# Shaping a nanobody against dual specificity protein phosphatase 23

An arginine sits on a helix of dual specificity protein phosphatase 23 from Heteroscleromorpha, beside a second arginine and near loops bearing a phenylalanine and a glutamate. A nanobody is designed against this site. All structures and binding effects here are computed, not measured, and may be mistaken.

Target: MAFSRRSFSSRFSWFIEGKLAGMPWPEGDAVQFLADQGIRVLVNLTTEPASYQKVAESLGIRCITEDIPDFCPPSMEQIQKIMDLIDKSEGPVGIHCAMGCGRTGTILACYLVASEGYTADDAIVETRKRRKGSIETRRQEQAVKDYEESLKKGRQ

Starting nanobody: QVQLQESGGGLVQAGGSLRLSCAASGSISSLNVVDWDRQAPGKQRELVATITSGGVTDYADSVKGRFTISRDNAKNTVYLQMNSLKPEDTAVYYCNAGRKLPDDRIEEYWGQGTQVTVSS

Here is the predicted structure of the unmutated complex.
């Protein structure tokens, strides 16, 4: 069982305690673990269908997909949608991709920019500090910078 | 461990075409992202085109519609087809790549560059 090997729990982490978490793809018993952690919303950033969706929903977890190809950045529209979702969620939000690094880290860094007052550069550094291996490509870094710039030009 | 070598640069008249090649000493199937950058004299390095191992591509606005990046895994080579060249495309073009290691680090590789000169 993949969860019993502890690979998932060692790669799961609260990015913002009790509010926002990063993780790899939840396999096997990982969905039960997420329910036990209090996760209420699970955002799938991969291009793969959420095979866990039926089980997660039976445990009270709402499943959302915002597909991003591997090694690619989220679109501006996707960033805005996910930031709004995190803000409006009544319970903790989990963000995942395949490994919980590139795409996940990019979204988490955007959260620091939007809600914690970070510059894009500082958000990237902080996200990599909290989740080793975060933000895998120069285009993903640029997406965080572009998002910060969009906020500086005022609200849309 | 992986070495990248660019070729195909040269002098070309405005409106002409060149195809740059980036040959890898190891398997390019292990390279998660391959990029072409360029640097003109006195300018900062600019990301021009990118291709992922899954075949997803993107381009700088200044080259969209004129440049095409592609990869040929059998030849361990990534190409940049440059059409409708302009004098402002004059630069040294660099191939670079990233590979995700098992410990989640990204290992980067850079070529030495190839000169492209577009005369008016």
């Amino acid at each position: 069982m993949a969860f019993s090997r502890r690979s998932f729990s060692s790669r799961f982490s609260w990015f913002i305690e009790g509010k926002l978490a990063g993780m790899p793809w939840p396999e096997g018993d990982a969905v039960q673990f997420l329910a036990d952690q209090g996760i209420r919303v699970l955002v799938n950033l991969t291009t793969e269908p959420a095979s866990y969706q039926k089980v997660a929903e039976s445990l009270g977890i709402r499943c959302i997909t915002e597909d991003i190809p591997d090694f690619c950045p989220p679109s501006m529209e996707q960033i805005q949608k996910i930031m709004d979702l995190i803000d409006k969620s009544e319970g903790p939000v989990g963000i995942h991709c395949a490994m919980g690094c590139g795409r996940t880290g990019t979204i988490l860094a955007c959260y620091l920019v939007a809600s914690e007052g970070y510059t894009a550069d500082d958000a990237i550094v902080e996200t990599r500090k909290r989740r080793k291996g975060s933000i895998e490509t120069r285009r993903q870094e640029q997406a965080v910078k572009d998002y910060e710039e969009s906020l500086k030009k005022g609200r849309q | 461990q992986v070495q990248l070598q660019e070729s195909g640069g040269g002098l070309v008249q405005a409106g002409g075409s060149l195809r740059l090649s980036c040959a890898a000493s190891g398997s390019i199937s292990s390279l998660n992202v391959v990029d072409w950058d360029r640097q003109a004299p006195g300018k900062q390095r600019e990301l021009v085109a990118t291709i992922t191992s899954g075949g997803v591509t993107d381009y700088a606005d200044s080259v969209k519609g004129r440049f095409t990046i592609s990869r040929d895994n059998a030849k361990n080579t990534v190409y940049l087809q440059m059409n409708s060249l302009k004098p402002e495309d004059t630069a040294v073009y660099y191939c670079n790549a990233g590979r995700k290691l098992p410990d989640d680090r990204i290992e980067e590789y850079w070529g030495q560059g190839t000169q492209v000169t577009v005369s008016s």

Numbering is sequential along each chain, not an antibody scheme. Each round changes the nanobody and compares it with the reference, the best design so far.

## Round 1

Problem: In CDR2, G54 has no steady contact; in CDR3, D104 rests against target C101. Which way, if any, does G54→A/D104→G move predicted binding?

Solution: Sharply downward, with no reliable pose. Alanine may restrict a turn that needs glycine, but the changes cannot be separated. The starting design remains the reference.

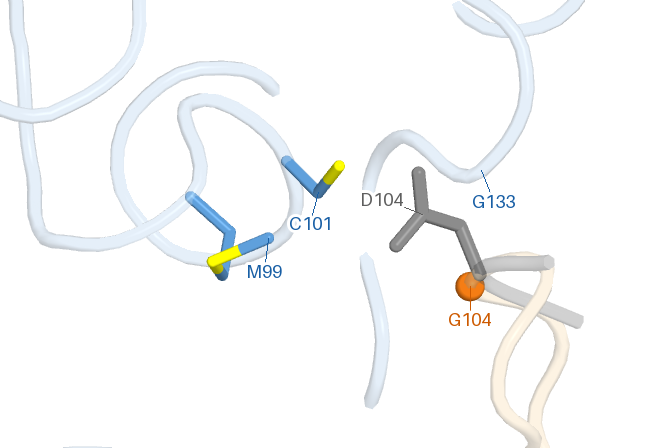
D104→G near target M99, C101 and G133, with the old side chain gray, the new one orange and target residues blue. Here and below, any dashes link polar atoms that lie close in one sampled model; the text follows the consensus of the predictions, so the two can differ.

## Round 2

Problem: V33 in CDR1 touches target F71, and I106 in CDR3 touches target E136. Does V33→I/I106→N give the target a stronger predicted partner?

Solution: No, a far weaker one, whose placement is uncertain. Isoleucine may crowd the aromatic ring, while asparagine gives up nonpolar surface. Neither is kept.

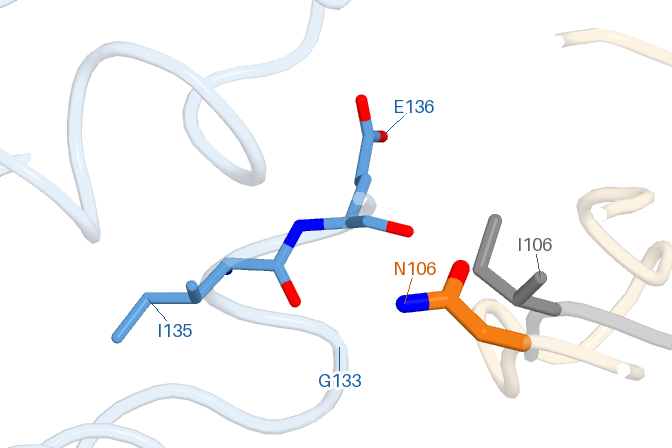
I106→N near target G133, I135 and E136.

## Round 3

Problem: In CDR3, N96 grazes target R138 and D104 meets target C101. Is N96→W/D104→E bad news for predicted binding?

Solution: Yes, and the pair is dropped. No dependable pose emerges; tryptophan may be too bulky beside the arginine.

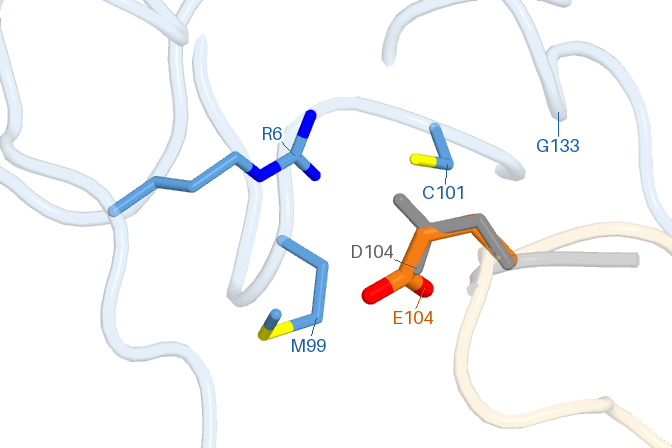
D104→E near target R6, M99, C101 and G133.

## Round 4

Problem: D35 in CDR1 and D58 in CDR2 form salt bridges with target R138 and R139, respectively. Is D35→Q/D58→K a weaker or stronger predicted partner?

Solution: Much weaker, it appears, with no settled pose. Both acids are gone, and lysine probably repels R139. The reference stands.

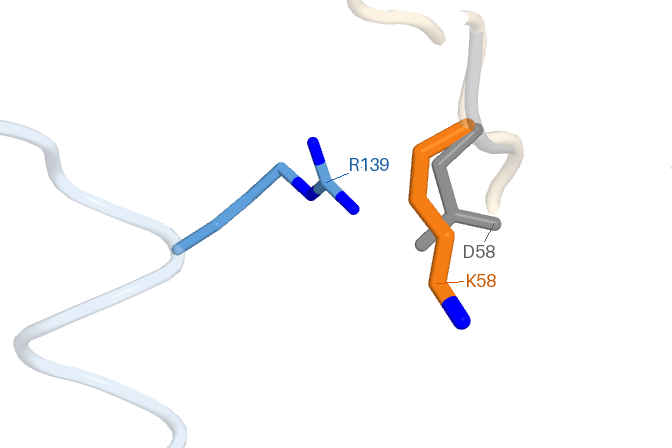
D58→K by target R139, with the variant laid onto the earlier pose.

## Round 5

Problem: G55 in CDR2 makes no lasting contact, while D104 lies against target C101. Is G55→D/D104→G deleterious to predicted binding?

Solution: Yes, so it is discarded. The pose is unreliable. Losing the C101 contact might matter, but the cause is unclear.

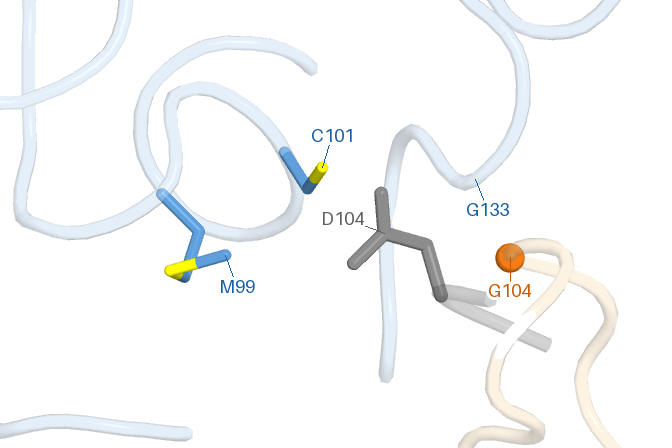
D104→G beside target M99, C101 and G133.

## Round 6

Problem: D35 pairs with target R138, and G55 has no steady partner. In what direction does D35→S/G55→D shift predicted binding?

Solution: Upward, making this the new reference. S35 hydrogen-bonds to R138, while D55 gains no steady contact. Perhaps a small neutral donor or acceptor suffices, since nanobody D37 already offers the arginine a charge, though neither change is tested alone.

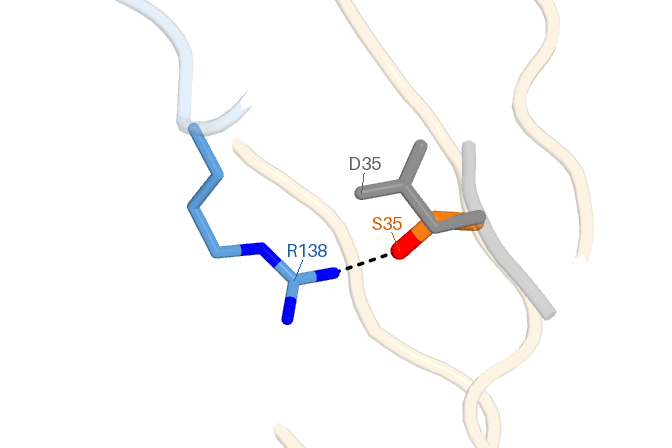
D35→S beside target R138.

## Round 7

Problem: T52 in CDR2 brushes target D70, F71 and C72, and D58 bridges to target R139. Does T52→F/D58→P make a stronger predicted partner?

Solution: No, a much weaker one, without a trustworthy pose. Proline removes the charge and constrains the backbone, and phenylalanine may crowd the target loop. Both are dropped.

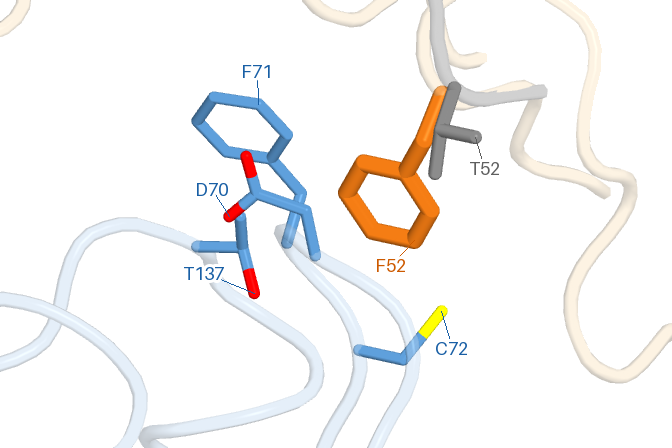
T52→F near target D70, F71, C72 and T137, with the variant laid onto the earlier pose.

## Round 8

Problem: In CDR3, K100 and I106 both touch target E136, the lysine through a salt bridge. Is K100→L/I106→H bad news in the prediction?

Solution: Yes, very bad, and the reference stays. No clear pose is found. Leucine cannot pair with glutamate, and histidine may replace isoleucine's nonpolar surface poorly.

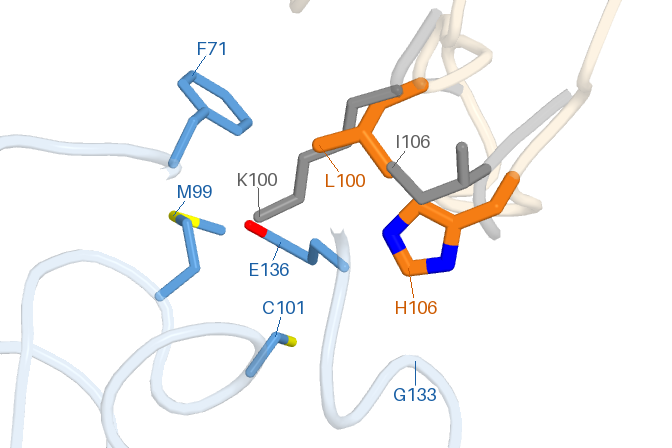
K100→L/I106→H near target F71, G133 and E136, with the variant laid onto the earlier pose.

## Round 9

Problem: S35 hydrogen-bonds to target R138; R105 in CDR3 has no steady contact. Is S35→F/R105→G predicted to bind more weakly or more strongly?

Solution: Far more weakly, and it is set aside. Its placement is uncertain. The ring cannot supply serine's hydrogen bond and may obstruct R138, while glycine could loosen CDR3.

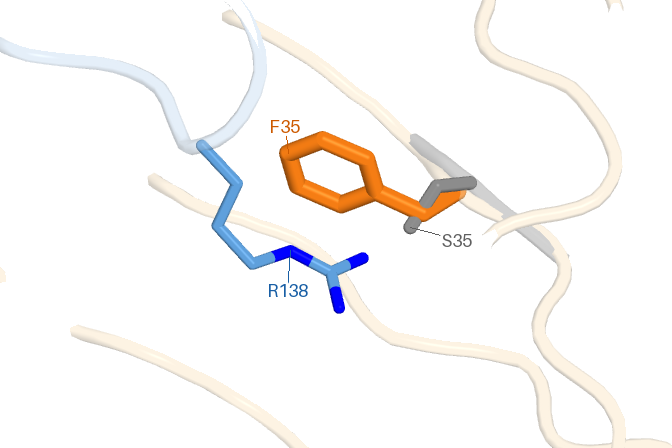
S35→F by target R138, with the variant laid onto the earlier pose.

## Round 10

Problem: S35 meets target R138, and T52 skims target D70, F71 and C72. Is S35→W/T52→V expected to harm binding?

Solution: Yes, severely, leaving no credible pose. Valine is about threonine's size, so suspicion falls on a second large ring at position 35. Neither change survives.

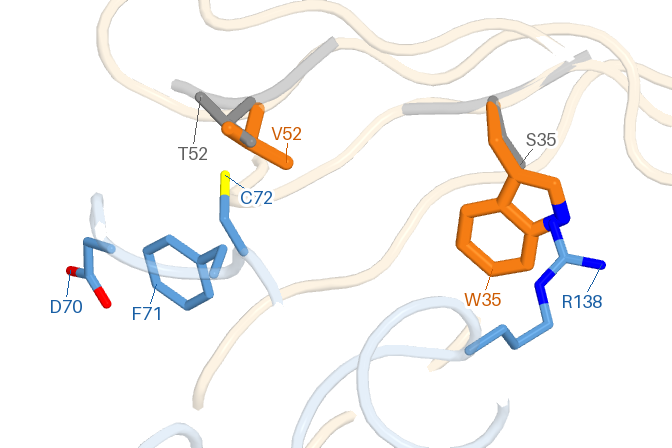
S35→W/T52→V near target D70, F71, C72 and R138, with the variant laid onto the earlier pose.

## Round 11

Problem: N32 and V33 in CDR1 both lean on target F71. Where does N32→D/V33→I send predicted binding?

Solution: Steeply downward, and the reference holds. The pose is unresolved. A negative charge may suit the ring poorly, and V33→I again appears in a losing pair.

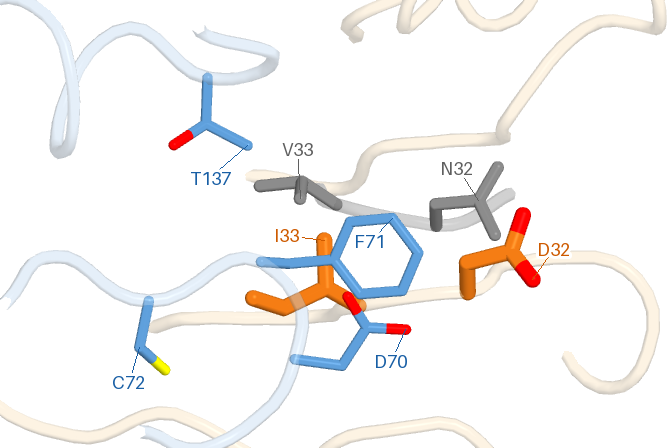
N32→D/V33→I near target D70, F71, C72 and T137.

## Round 12

Problem: S35 hydrogen-bonds to target R138, and V56 in CDR2 sits against target P69 and C72. Does S35→D/V56→I yield a stronger predicted partner?

Solution: No, a weaker one, which is not kept. D35 restores its salt bridge, I56 keeps valine's partners, and nanobody V33 reaches target T137. These contacts do not explain the loss, though it agrees with round 6 in favoring serine.

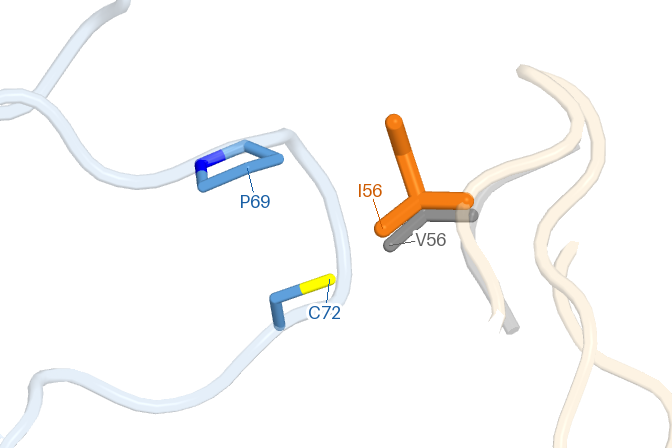
V56→I beside target P69 and C72.

## Round 13

Problem: G98 in CDR3 has no steady contact, and D104 touches target C101. Is G98→E/D104→G bad news for modelled binding?

Solution: No, good news, and both changes enter the reference. E98 lies against target T137 and R138 and hydrogen-bonds to the latter's backbone; G104 only grazes target G133. Since D104→G appeared in two losing pairs, glutamate is the likelier contributor, its length and charge suiting the arginine's surroundings.

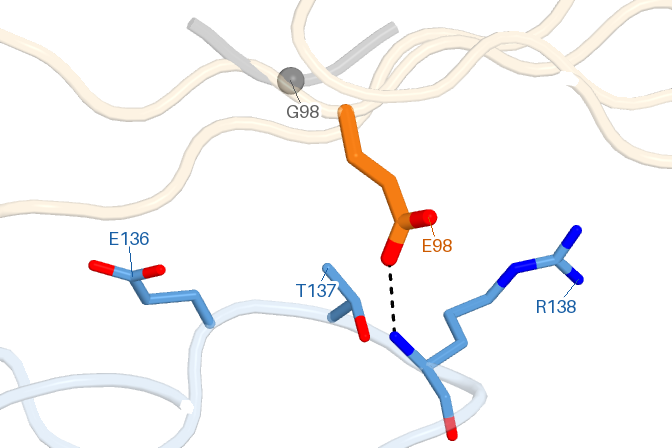
G98→E beside target E136, T137 and R138.

## Round 14

Problem: N32 rests on target F71, which S53 in CDR2 only brushes. Is N32→R/S53→P a weaker or stronger partner in the model?

Solution: Far weaker, so it is rejected. R32, P53 and nanobody T52 all contact F71, K100 reaches target G133, and G104's backbone hydrogen-bonds to target R128. The added contacts leave the loss unexplained; proline might strain CDR2.

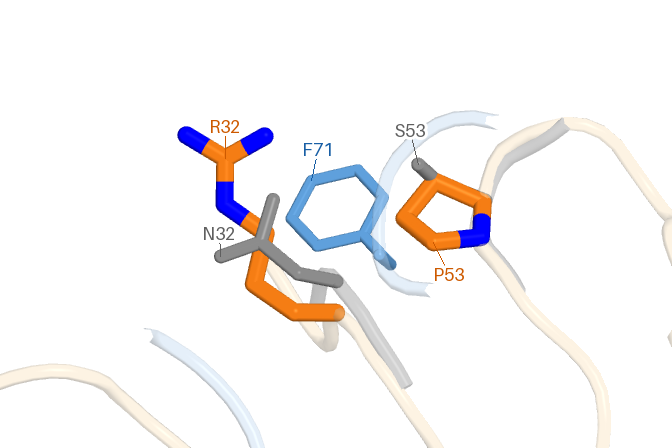
N32→R/S53→P around target F71.

## Round 15

Problem: V56 touches target P69 and C72, and N96 now lies against target R138. Is V56→W/N96→E deleterious to computed binding?

Solution: Yes, strongly, and the reference is unchanged. W56 keeps C72 but loses P69, and nanobody K100 meets target F71. E96 forms a salt bridge with R138 as nanobody E108 loses its own, suggesting that the acids compete.

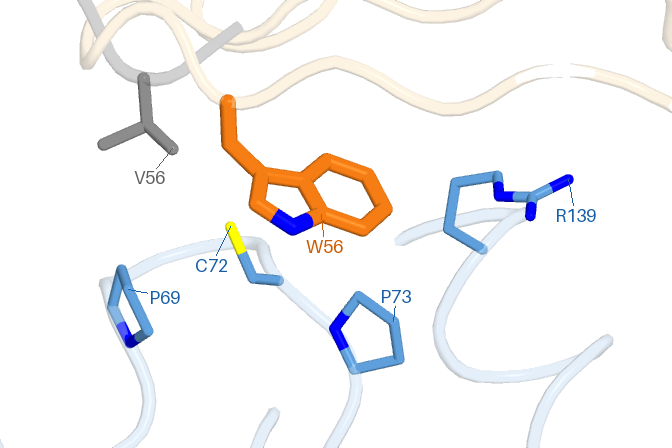
V56→W near target P69, C72, P73 and R139.

## Round 16

Problem: T50 in CDR2 touches target R139, and K100 pairs with target E136. Which way does T50→I/K100→M move predicted binding?

Solution: Far downward; both are discarded. I50 still meets R139, and M100 touches target G133 and E136 without a salt bridge. The pose shifts, making some new contacts but separating nanobody D37 from target R138 and L47 from R139. The lysine's charge probably helps hold the nanobody in register.

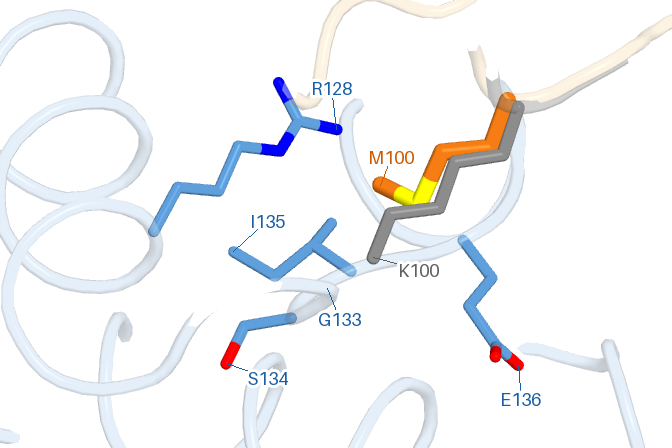
K100→M near target R128, G133 and E136, with the old binder laid onto the new pose.

## Round 17

Problem: T52 lightly touches target D70, F71 and C72, while D58 bridges to target R139. Does T52→G/D58→S offer a stronger predicted partner?

Solution: No, a weaker one, and it is dropped. G52 grazes F71, and S58 skims target P69, D70 and C72. The pose shifts and nanobody D37 switches from target R138 to R139, perhaps compensating for the missing acid.

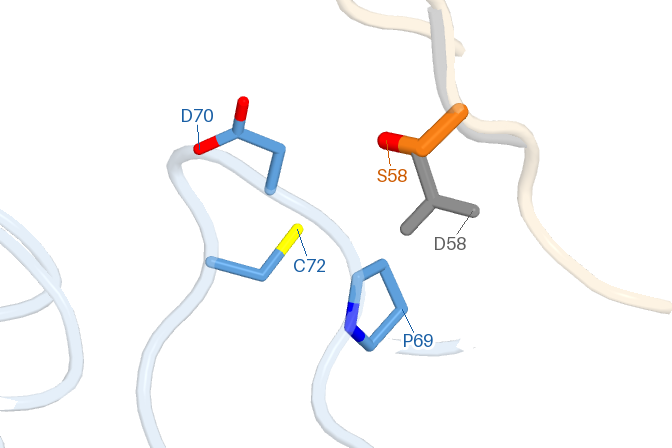
D58→S near target P69, D70 and C72, with the old binder laid onto the new pose.

## Round 18

Problem: Neither L31 in CDR1 nor L101 in CDR3 steadily contacts the target. Is L31→F/L101→G bad news for predicted binding?

Solution: No, good news, and both are kept. Neither new residue makes steady contact, so the effect is probably indirect, through loop shape. Nanobody T52 settles against target F71 and K100 hydrogen-bonds to target G133's backbone, while V33 leaves F71 and D58 retains its salt bridge but loses its close packing with target R139.

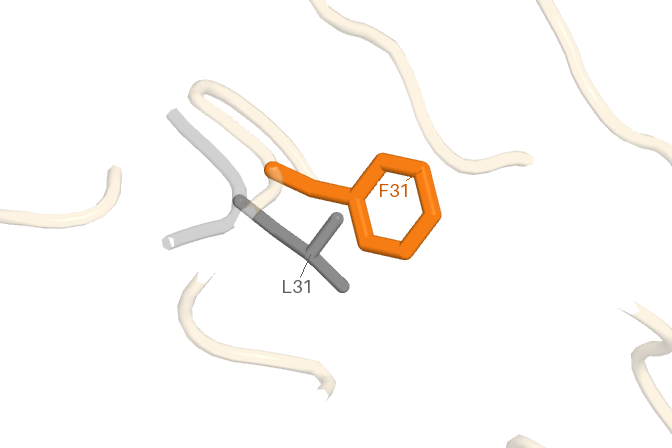
L31→F, with no target residue close enough to be drawn.

## What the target wants

The round 18 design is the best overall, carrying L31→F/D35→S/G55→D/G98→E/L101→G/D104→G. It is predicted to bind far better than the start, with a confidently modelled interface.

Final nanobody: QVQLQESGGGLVQAGGSLRLSCAASGSISSFNVVSWDRQAPGKQRELVATITSGDVTDYADSVKGRFTISRDNAKNTVYLQMNSLKPEDTAVYYCNAERKGPDGRIEEYWGQGTQVTVSS

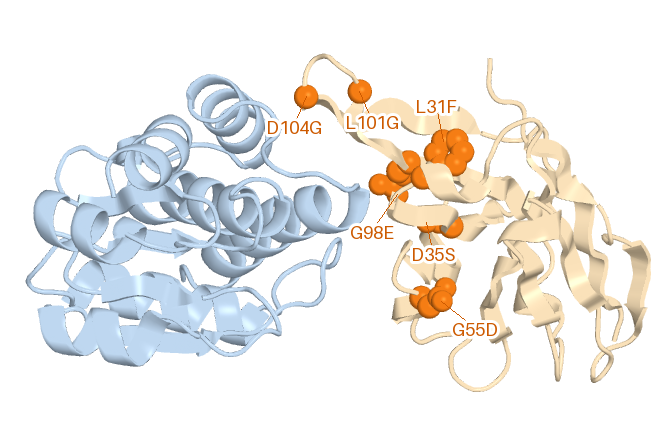
The final complex, with the target pale blue, the binder pale orange and side chains that differ from the start as orange spheres.

The predictions favor surrounding target R138 with acids at nanobody positions 37, 98 and 108, supported by a hydrogen bond from N96 and contact with W110. Target R139 suits an acid at 58 and nonpolar L47 alongside. Target E136 suits lysine at 100, with nonpolar I106 spanning target E136, T137 and E141. Modest side chains cover the rest: N32 and T52 on target F71, V33 on T137, and V56 on P69 and C72.

The predictions disfavor removing the charges at 58 and 100, placing large rings at 35, 52, 56 or 96, and enlarging V33. They also discourage another acid at 35 or 96, where designs with serine and asparagine fare better. Because every round pairs two changes, these single-position preferences remain inferences.